The starting design is an 85-residue minibinder modelled against FliW, a flagellar assembly factor from an unclassified Clostridium. Every structure and binding verdict here comes from computation, with no experiment behind it.

Target sequence: MKFKTEINGVIDFDEKDVIVFKHGLPGFENLNKFVLMELDEYSPFKILHSIEDKNVGMVTISPFHVMGDYEIDLSNNVIEELNIDNAEDVLVLSTVTLNNQVSKFTTNLRAPIIVNLKNNLGYQIILDEEKYSIKHSLNKE

Starting binder: MDRKEDLAYKLGYLFATMYKTGKGNGFVPWVDAESFSEKEDVISLFEEVLEMAKKRGKEEVVELLEELLEEFDEDTFEKFRKSLN

Predicted starting complex, target first:
Amino acid sequence: MKFKTEINGVIDFDEKDVIVFKHGLPGFENLNKFVLMELDEYSPFKILHSIEDKNVGMVTISPFHVMGDYEIDLSNNVIEELNIDNAEDVLVLSTVTLNNQVSKFTTNLRAPIIVNLKNNLGYQIILDEEKYSIKHSLNKE
Amino acid sequence: MDRKEDLAYKLGYLFATMYKTGKGNGFVPWVDAESFSEKEDVISLFEEVLEMAKKRGKEEVVELLEELLEEFDEDTFEKFRKSLN
């Protein structure tokens, strides 16, 4: 199947690879279907792109890549919502935000996106605001 | 090289590529809209990424950034600004 995006080219995807957010994402509650694009040249970044709106895509990175002691404790509600059986089936993505200077590029460690790779169900959760930043710097140690 | 500096460079390069491809469109929701209020905000970022690419010997990225800066199109910036609203 093919979906033409505004800035990320044409996505060639199989229906089985579609990630479903039953409640959408915050700010895009009416968008339920996304695909995750691998970008080899820009590894470790990936694009989570809507297949319902050509303009809605977000750059993501694993929060474990930017914070070695990052940890997630999924609530029973999230586990049930995503039908999670094993922790090893869970993919965690943090959205990236660009700024007019590279030193100000950030990733949102407080609101990761959780995907169950066994069924491709996704859900964005909110973590402890005292422990994780919405604007964690990508350019600083 | 600093691992985090490499991430910032790659992301800046990705931004430049997407900006050129989209001709200013389609940057919702992963840009800080307040940080890009004027064309100089985009130009400054491109210049920074260009210098990073030069230090890394990335000739194709240097050419991309030089083309974007030399052919900077105010209509493209207006489309970019509009897409952030």

The binder's first helix lies across a nonpolar patch that includes target Phe45, Val59, Val96 and Phe105. The loop that follows runs alongside target Leu98, and the second helix meets the target loop around Asn100 and Val102. Each mutant alters the binder and is compared with the running best, which changes only when a mutant beats it.

Does Trp30Ser make this binder stickier to the target? The loop tryptophan rests against target Met58, Val59 and Leu98, and pairs backbone to backbone with Leu98.

Result: Yes, it is predicted to be stickier, and becomes the running best. Serine keeps the backbone pairing and adds a hydrogen bond to the backbone of target Val59. A small polar side chain may suit this spot because it can satisfy the target's main chain.

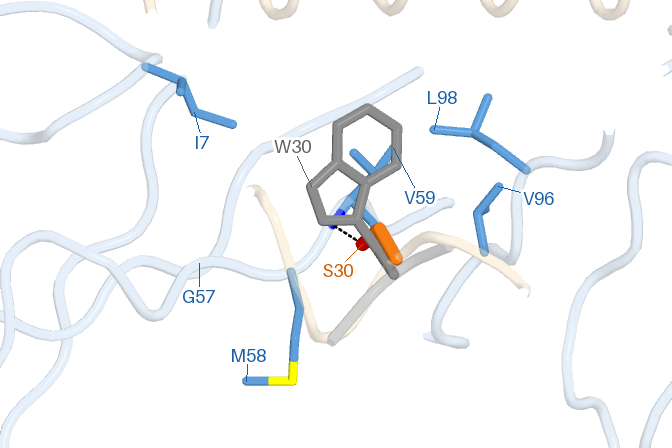
Trp30Ser near target Met58, Val59 and Leu98, with the old side chain gray, the new one orange and target residues blue. Only one of the repeated predictions is pictured each time, with dashes for its possible hydrogen bonds; the text counts only contacts that most of the models share.

How do Thr21Ile, Asp32Trp and Ser35Leu affect affinity? Thr21 touches target Ile7, Asp32 hydrogen-bonds to target Leu98 and Asn99, and Ser35 to target Asn99 and Asn100.

Result: Predicted affinity falls sharply. Ile21 hardly reaches the target, while Trp32 and Leu35 make contact without hydrogen bonds. Ser30 loses its bonds too, suggesting that the loop needs its polar network.

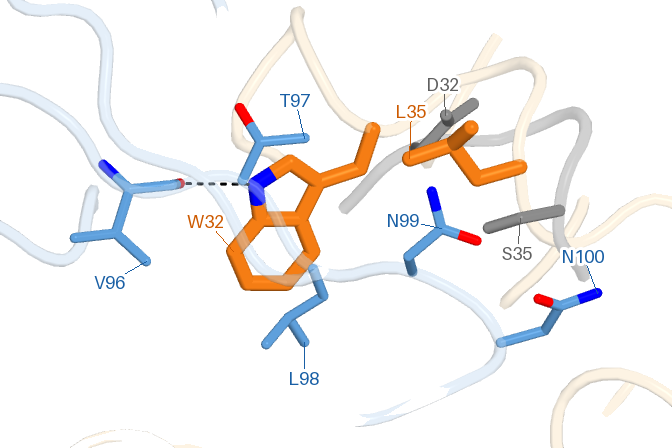
Asp32Trp and Ser35Leu beside target Thr97, Leu98, Asn99 and Asn100.

Could Arg3Tyr, Val31Tyr and Phe36Leu weaken the interaction? Arg3 bonds to the backbone of target His65, Val31 leans on target Leu98, and Phe36 on target Asn99 and Asn100.

Result: Yes, the prediction is weaker. Tyr3 still bonds to His65 and Leu36 keeps its neighbors, but Tyr31 only grazes the target. Binder Ser30 and Asp41 lose hydrogen bonds, perhaps because the loop shifts around the new ring.

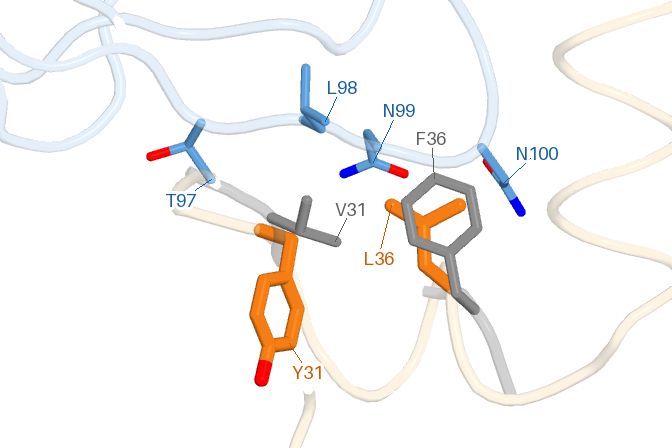
Phe36Leu and Val31Tyr near target Thr97, Leu98, Asn99 and Asn100.

What does Glu48Arg do to the interaction? On the second helix, Glu48 touches target Val102 and hydrogen-bonds to its backbone.

Result: Nothing notable; the modelled interaction holds. Arginine keeps the contact but drops the bond, so neither that bond nor the negative charge seems essential. Glu48 stays for now.

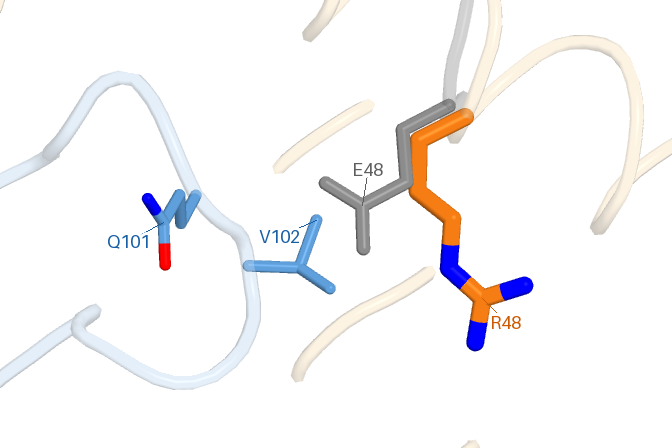
Glu48Arg beside target Gln101 and Val102.

Do Asn25Arg, Phe27Trp and Ser44Thr make the binder stickier? Asn25 touches target Glu6, while Phe27 and Ser44 just brush target Ile7 and Asn100, respectively.

Result: No, it is predicted to be about equally sticky. Arg25 forms a salt bridge with Glu6, Trp27 settles against Ile7, and Thr44 finds no lasting partner. The gains may be offset by binder Lys4 losing its bond to target Lys140.

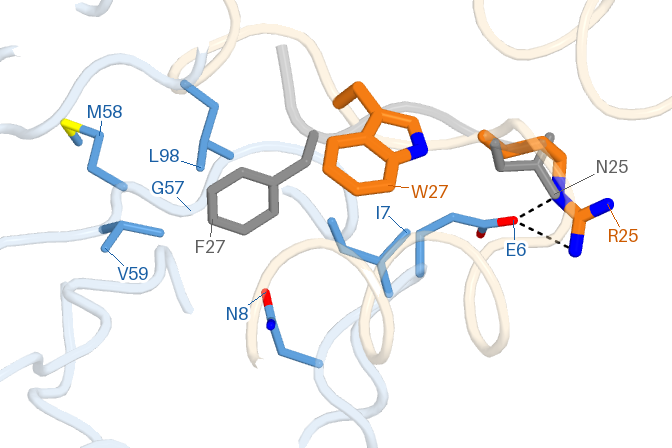
Phe27Trp and Asn25Arg near target Glu6, Ile7 and Asn8.

What effect do Leu11Val, Phe15Met and Val31Ile have on affinity? Leu11 nestles among target Phe45, Val96, Leu98 and Phe105, and both Phe15 and Val31 also touch that Leu98.

Result: Computed affinity drops steeply. Met15 keeps its contact, but the shorter Val11 no longer reaches Leu98 and Ile31 only skims it. All three remain nonpolar, so shape is the likely problem, though no one substitution can be blamed.

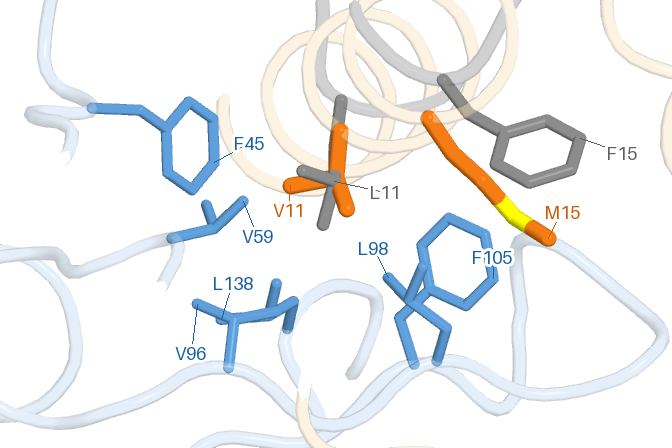
Leu11Val and Phe15Met among target Phe45, Val96, Leu98 and Phe105.

Could Asn25Arg, Pro29Leu and Asp41His weaken the interaction? Asn25 sits by target Glu6, Pro29 lies on target Phe28 and Met58, and Asp41 hydrogen-bonds to target Asn100.

Result: Unlikely; it is expected to stay similar. Leu29 keeps proline's partners, and His41 touches Asn100 without bonding. The Arg25 salt bridge returns, again with no net gain, possibly because water competes well for charges at the rim.

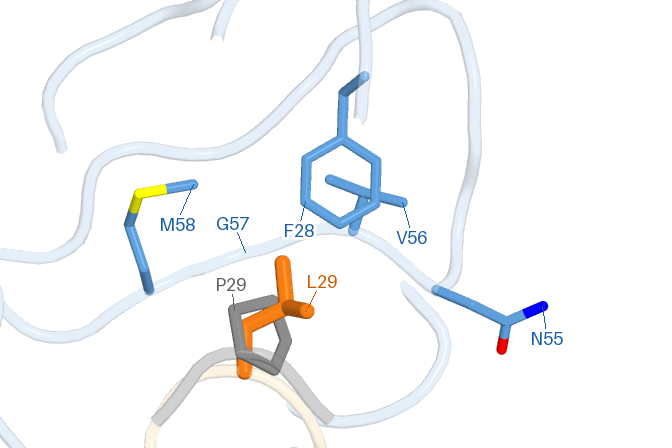
Pro29Leu near target Phe28 and Met58.

What do Thr21Ser, Asp41Leu and Glu48Asp do to the interaction? Thr21 touches target Ile7, while Asp41 and Glu48 hydrogen-bond to target Asn100 and Val102, respectively.

Result: They loosen the predicted interaction greatly, and no reliable binding arrangement emerges. Each of those bonds was lost in an earlier mutant at no net cost, so the combination or these particular side chains may be responsible.

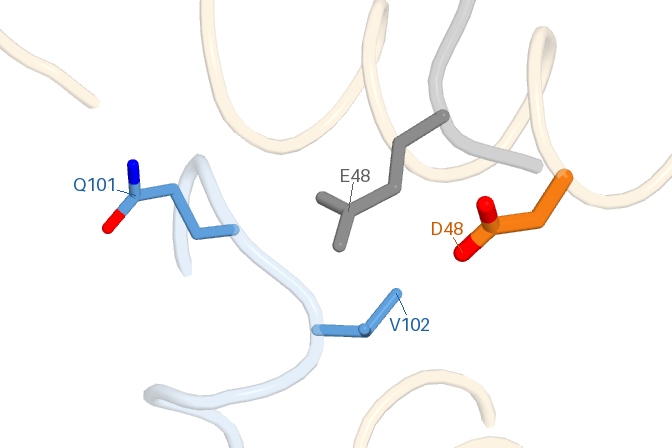
Glu48Asp near target Gln101 and Val102, with the mutant laid onto the earlier design's pose.

Does Gly12Arg make the binder stickier? This first-helix glycine makes only glancing contact with target Phe105.

Result: No, it is predicted to be far less sticky. Arginine finds no steady partner, and binder Lys4, Leu7 and Lys10 lose contacts, although Lys10 gains a salt bridge with target Asp40. The long side chain probably disturbs how the helix sits.

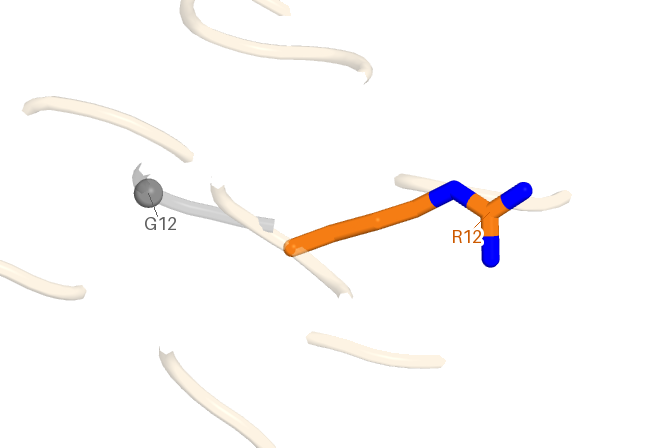
Gly12Arg, with the old binder laid onto the new pose and no target residue close enough to draw.

How does Ser30Leu affect affinity? Ser30 bonds to the backbone of target Val59 and pairs through its own backbone with target Leu98.

Result: Predicted affinity decreases greatly. Leucine keeps the pairing and touches target Met58 and Thr95, but its side chain cannot hydrogen-bond. Tryptophan also lacked the Val59 bond, so a small hydroxyl seems more useful here than nonpolar bulk.

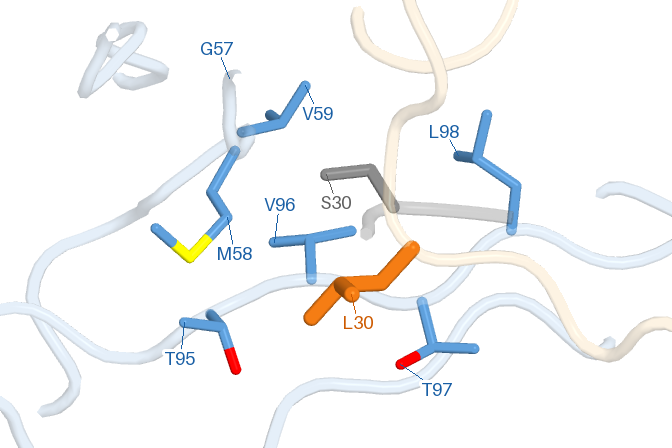
Ser30Leu among target Met58, Val59, Thr95 and Leu98.

Could Tyr13Met, Met18Phe and Met52Ile weaken the interaction? Tyr13 bonds to target Glu41 and lies against target Tyr42, while Met18 touches target Ile7 and Met52 touches target Val102.

Result: Yes, the modelled interaction weakens. Phe18 reaches target Asn8, Leu39 and Ile47, but Met13 loses the hydrogen bond and most of its contact, and Ile52 falls away. Those losses plausibly outweigh what the new ring adds.

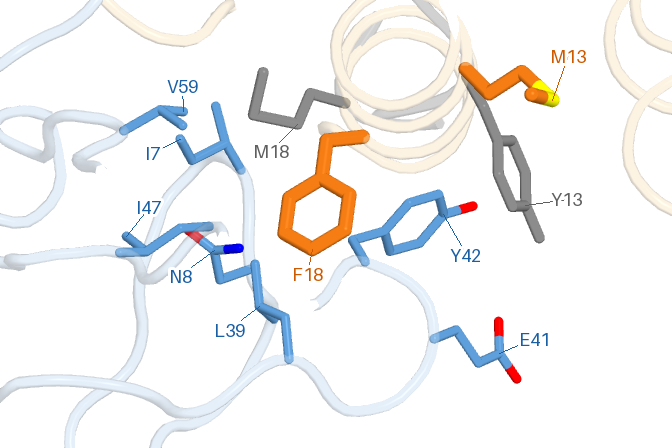
Met18Phe and Tyr13Met near target Ile7, Leu39, Glu41, Tyr42 and Ile47.

What does Leu14Arg do to the interaction? Leu14 sits on the first helix's binding face, against target Tyr42 and Val59.

Result: It loosens the computed interaction dramatically. Arginine leaves both partners for target Leu39, and binder Lys4 and Leu7 also lose contacts. This nonpolar patch probably offers nothing to compensate for burying a charge.

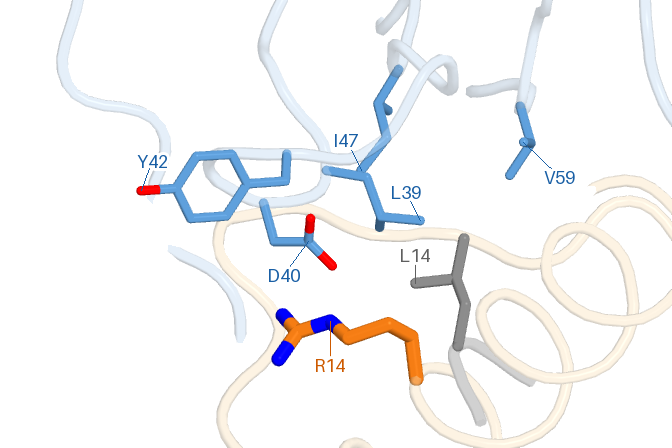
Leu14Arg among target Leu39, Tyr42, Ile47 and Val59.

Do Arg3Thr, Ala8Tyr and Leu45Arg make the binder stickier? Arg3 bonds to target His65, Ala8 touches target Val102, and Leu45 lies against target Asn100, Gln101 and Phe105.

Result: No, it is predicted to be much less sticky, with no trustworthy placement on the target. A charge at 45 or a rigid ring at 8 could disrupt the fit, but their effects cannot be separated.

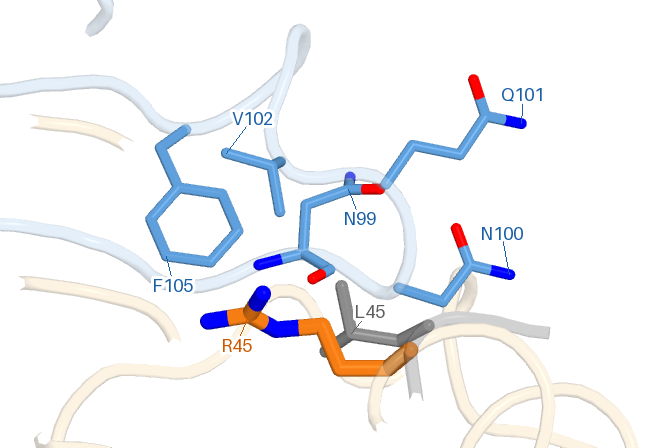
Leu45Arg near target Asn100, Gln101, Val102 and Phe105.

What effect do Lys4Tyr, Ala8Lys and Glu48Gln have on affinity? Lys4 bonds to the backbone of target Lys140 and touches target Glu141. Ala8 and Glu48 both touch target Val102, with Glu48 bonding to its backbone.

Result: Predicted affinity increases, and all three join Ser30 in the running best. Tyr4 lies along target Leu138, Asn139 and Lys140. Lys8 rests on target Val102 and Phe105 and bonds to Asn139, a plausible fit for a greasy chain with a polar tip. Gln48, whose amide both donates and accepts hydrogen bonds, engages the backbones of target Asn100 and Val102. The credit belongs to the set.

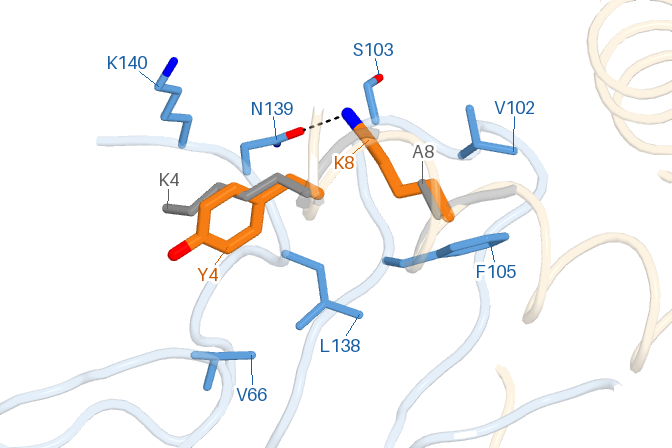
Lys4Tyr and Ala8Lys near target Val102, Phe105, Leu138, Asn139 and Lys140.

Could Lys10Arg, Leu11Asp and Tyr13Trp weaken the interaction? Lys10 touches target Tyr42 and Phe45 and bonds to the backbone of target Ser43. Leu11 fills the nonpolar patch, and Tyr13 bonds to target Glu41.

Result: Yes, the predicted weakening is severe, and the complex cannot be modelled with confidence. Aspartate's charge among nonpolar residues is the leading suspect, though it is not tested alone.

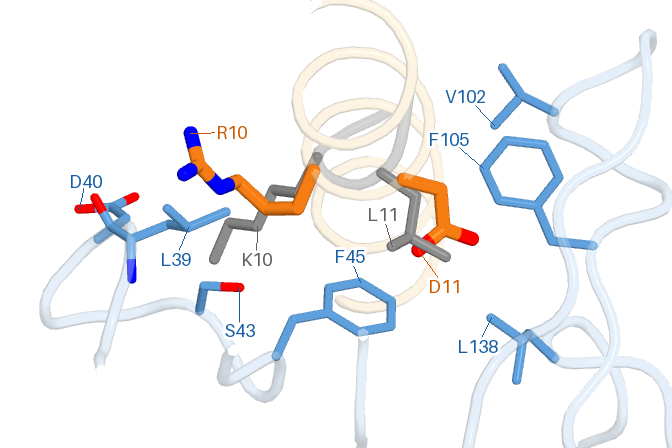
Leu11Asp and Lys10Arg near target Ser43, Phe45 and Phe105.

What do Arg3Met, Leu7Glu and Ser44Tyr do to the interaction? Arg3 bonds to the backbone of target His65, Leu7 contacts target Pro44, Phe45 and Ile61, and Ser44 skims target Asn100.

Result: They loosen the modelled interaction. Met3 has no stable contact, while Tyr44 reaches target Gln101. Glu7 bonds to His65 but loses Ile61, possibly a poor trade in such nonpolar surroundings.

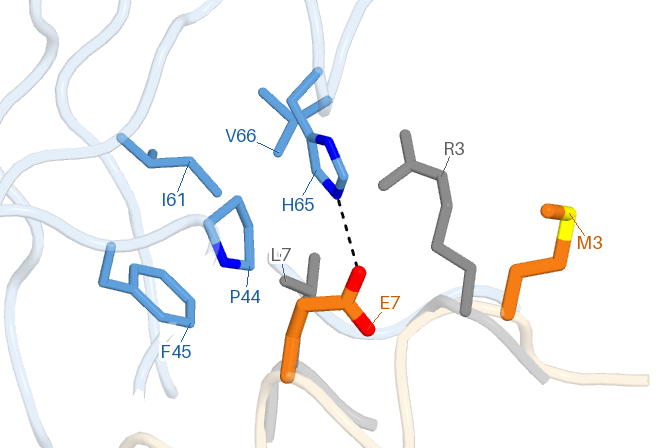
Leu7Glu and Arg3Met near target Pro44, Phe45, Ile61 and His65.

Do Phe27Tyr, Asp32Gly and Gln48Leu make the binder stickier? Phe27 brushes target Ile7, Asp32 bonds to target Leu98 and Asn99, and Gln48 to the backbones of target Asn100 and Val102.

Result: No, it is predicted to be far less sticky, and no dependable complex appears. Glycine may leave the loop too flexible, and leucine cannot replace glutamine's bonds, but these remain guesses.

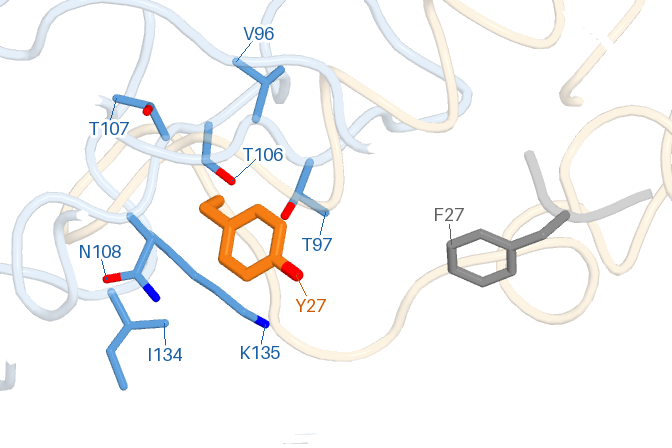
Phe27Tyr near target Thr97, Thr106 and Asn108, with the mutant laid onto the earlier design's pose.

The best design overall carries Lys4Tyr, Ala8Lys, Trp30Ser and Glu48Gln. It has a confidently modelled interface and is predicted to bind far better than the start.

Final binder: MDRYEDLKYKLGYLFATMYKTGKGNGFVPSVDAESFSEKEDVISLFEQVLEMAKKRGKEEVVELLEELLEEFDEDTFEKFRKSLN

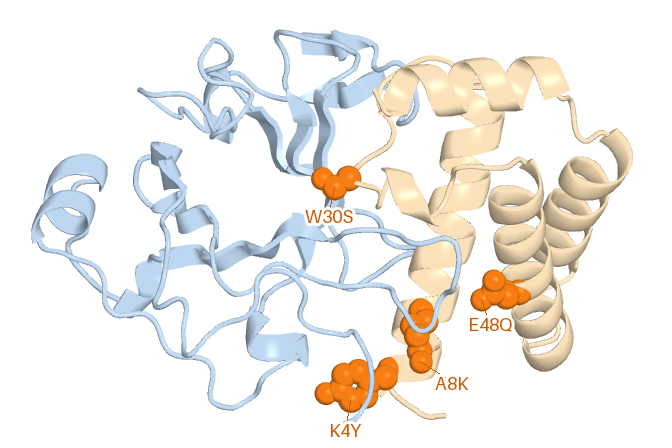
The final complex, with the target pale blue, the binder pale orange and the side chains that differ from the start as orange spheres.

So what does FliW want from a binder? The predictions favor a nonpolar face on the first helix, with leucines at 7, 11 and 14 covering target Phe45, Ile61, Val96, Phe105 and Val59. Gly12 is best kept, as is Tyr13 for its bond to target Glu41. The evidence is cleanest for 12 and 14, each changed alone.

In the loop, they favor serine at 30, compact Val31, and polar Asp32 and Ser35 along target Leu98 to Asn100. The final model retains the backbone pairing of binder residues 30 and 32 with Leu98, though Ser30's bond to target Val59 is no longer evident. Tyr4, Lys8 and Gln48 are favored together, engaging the target around Asn139 and Val102, with nonpolar Leu45 and Met52 nearby.

The predictions argue against charges at 7, 11, 14 and 45, arginine at 12, and bulky nonpolar replacements at 30, 32 and 35, with the caution that most were tested alongside other substitutions. An added salt bridge at 25 brings no predicted net gain in either mutant that carries it.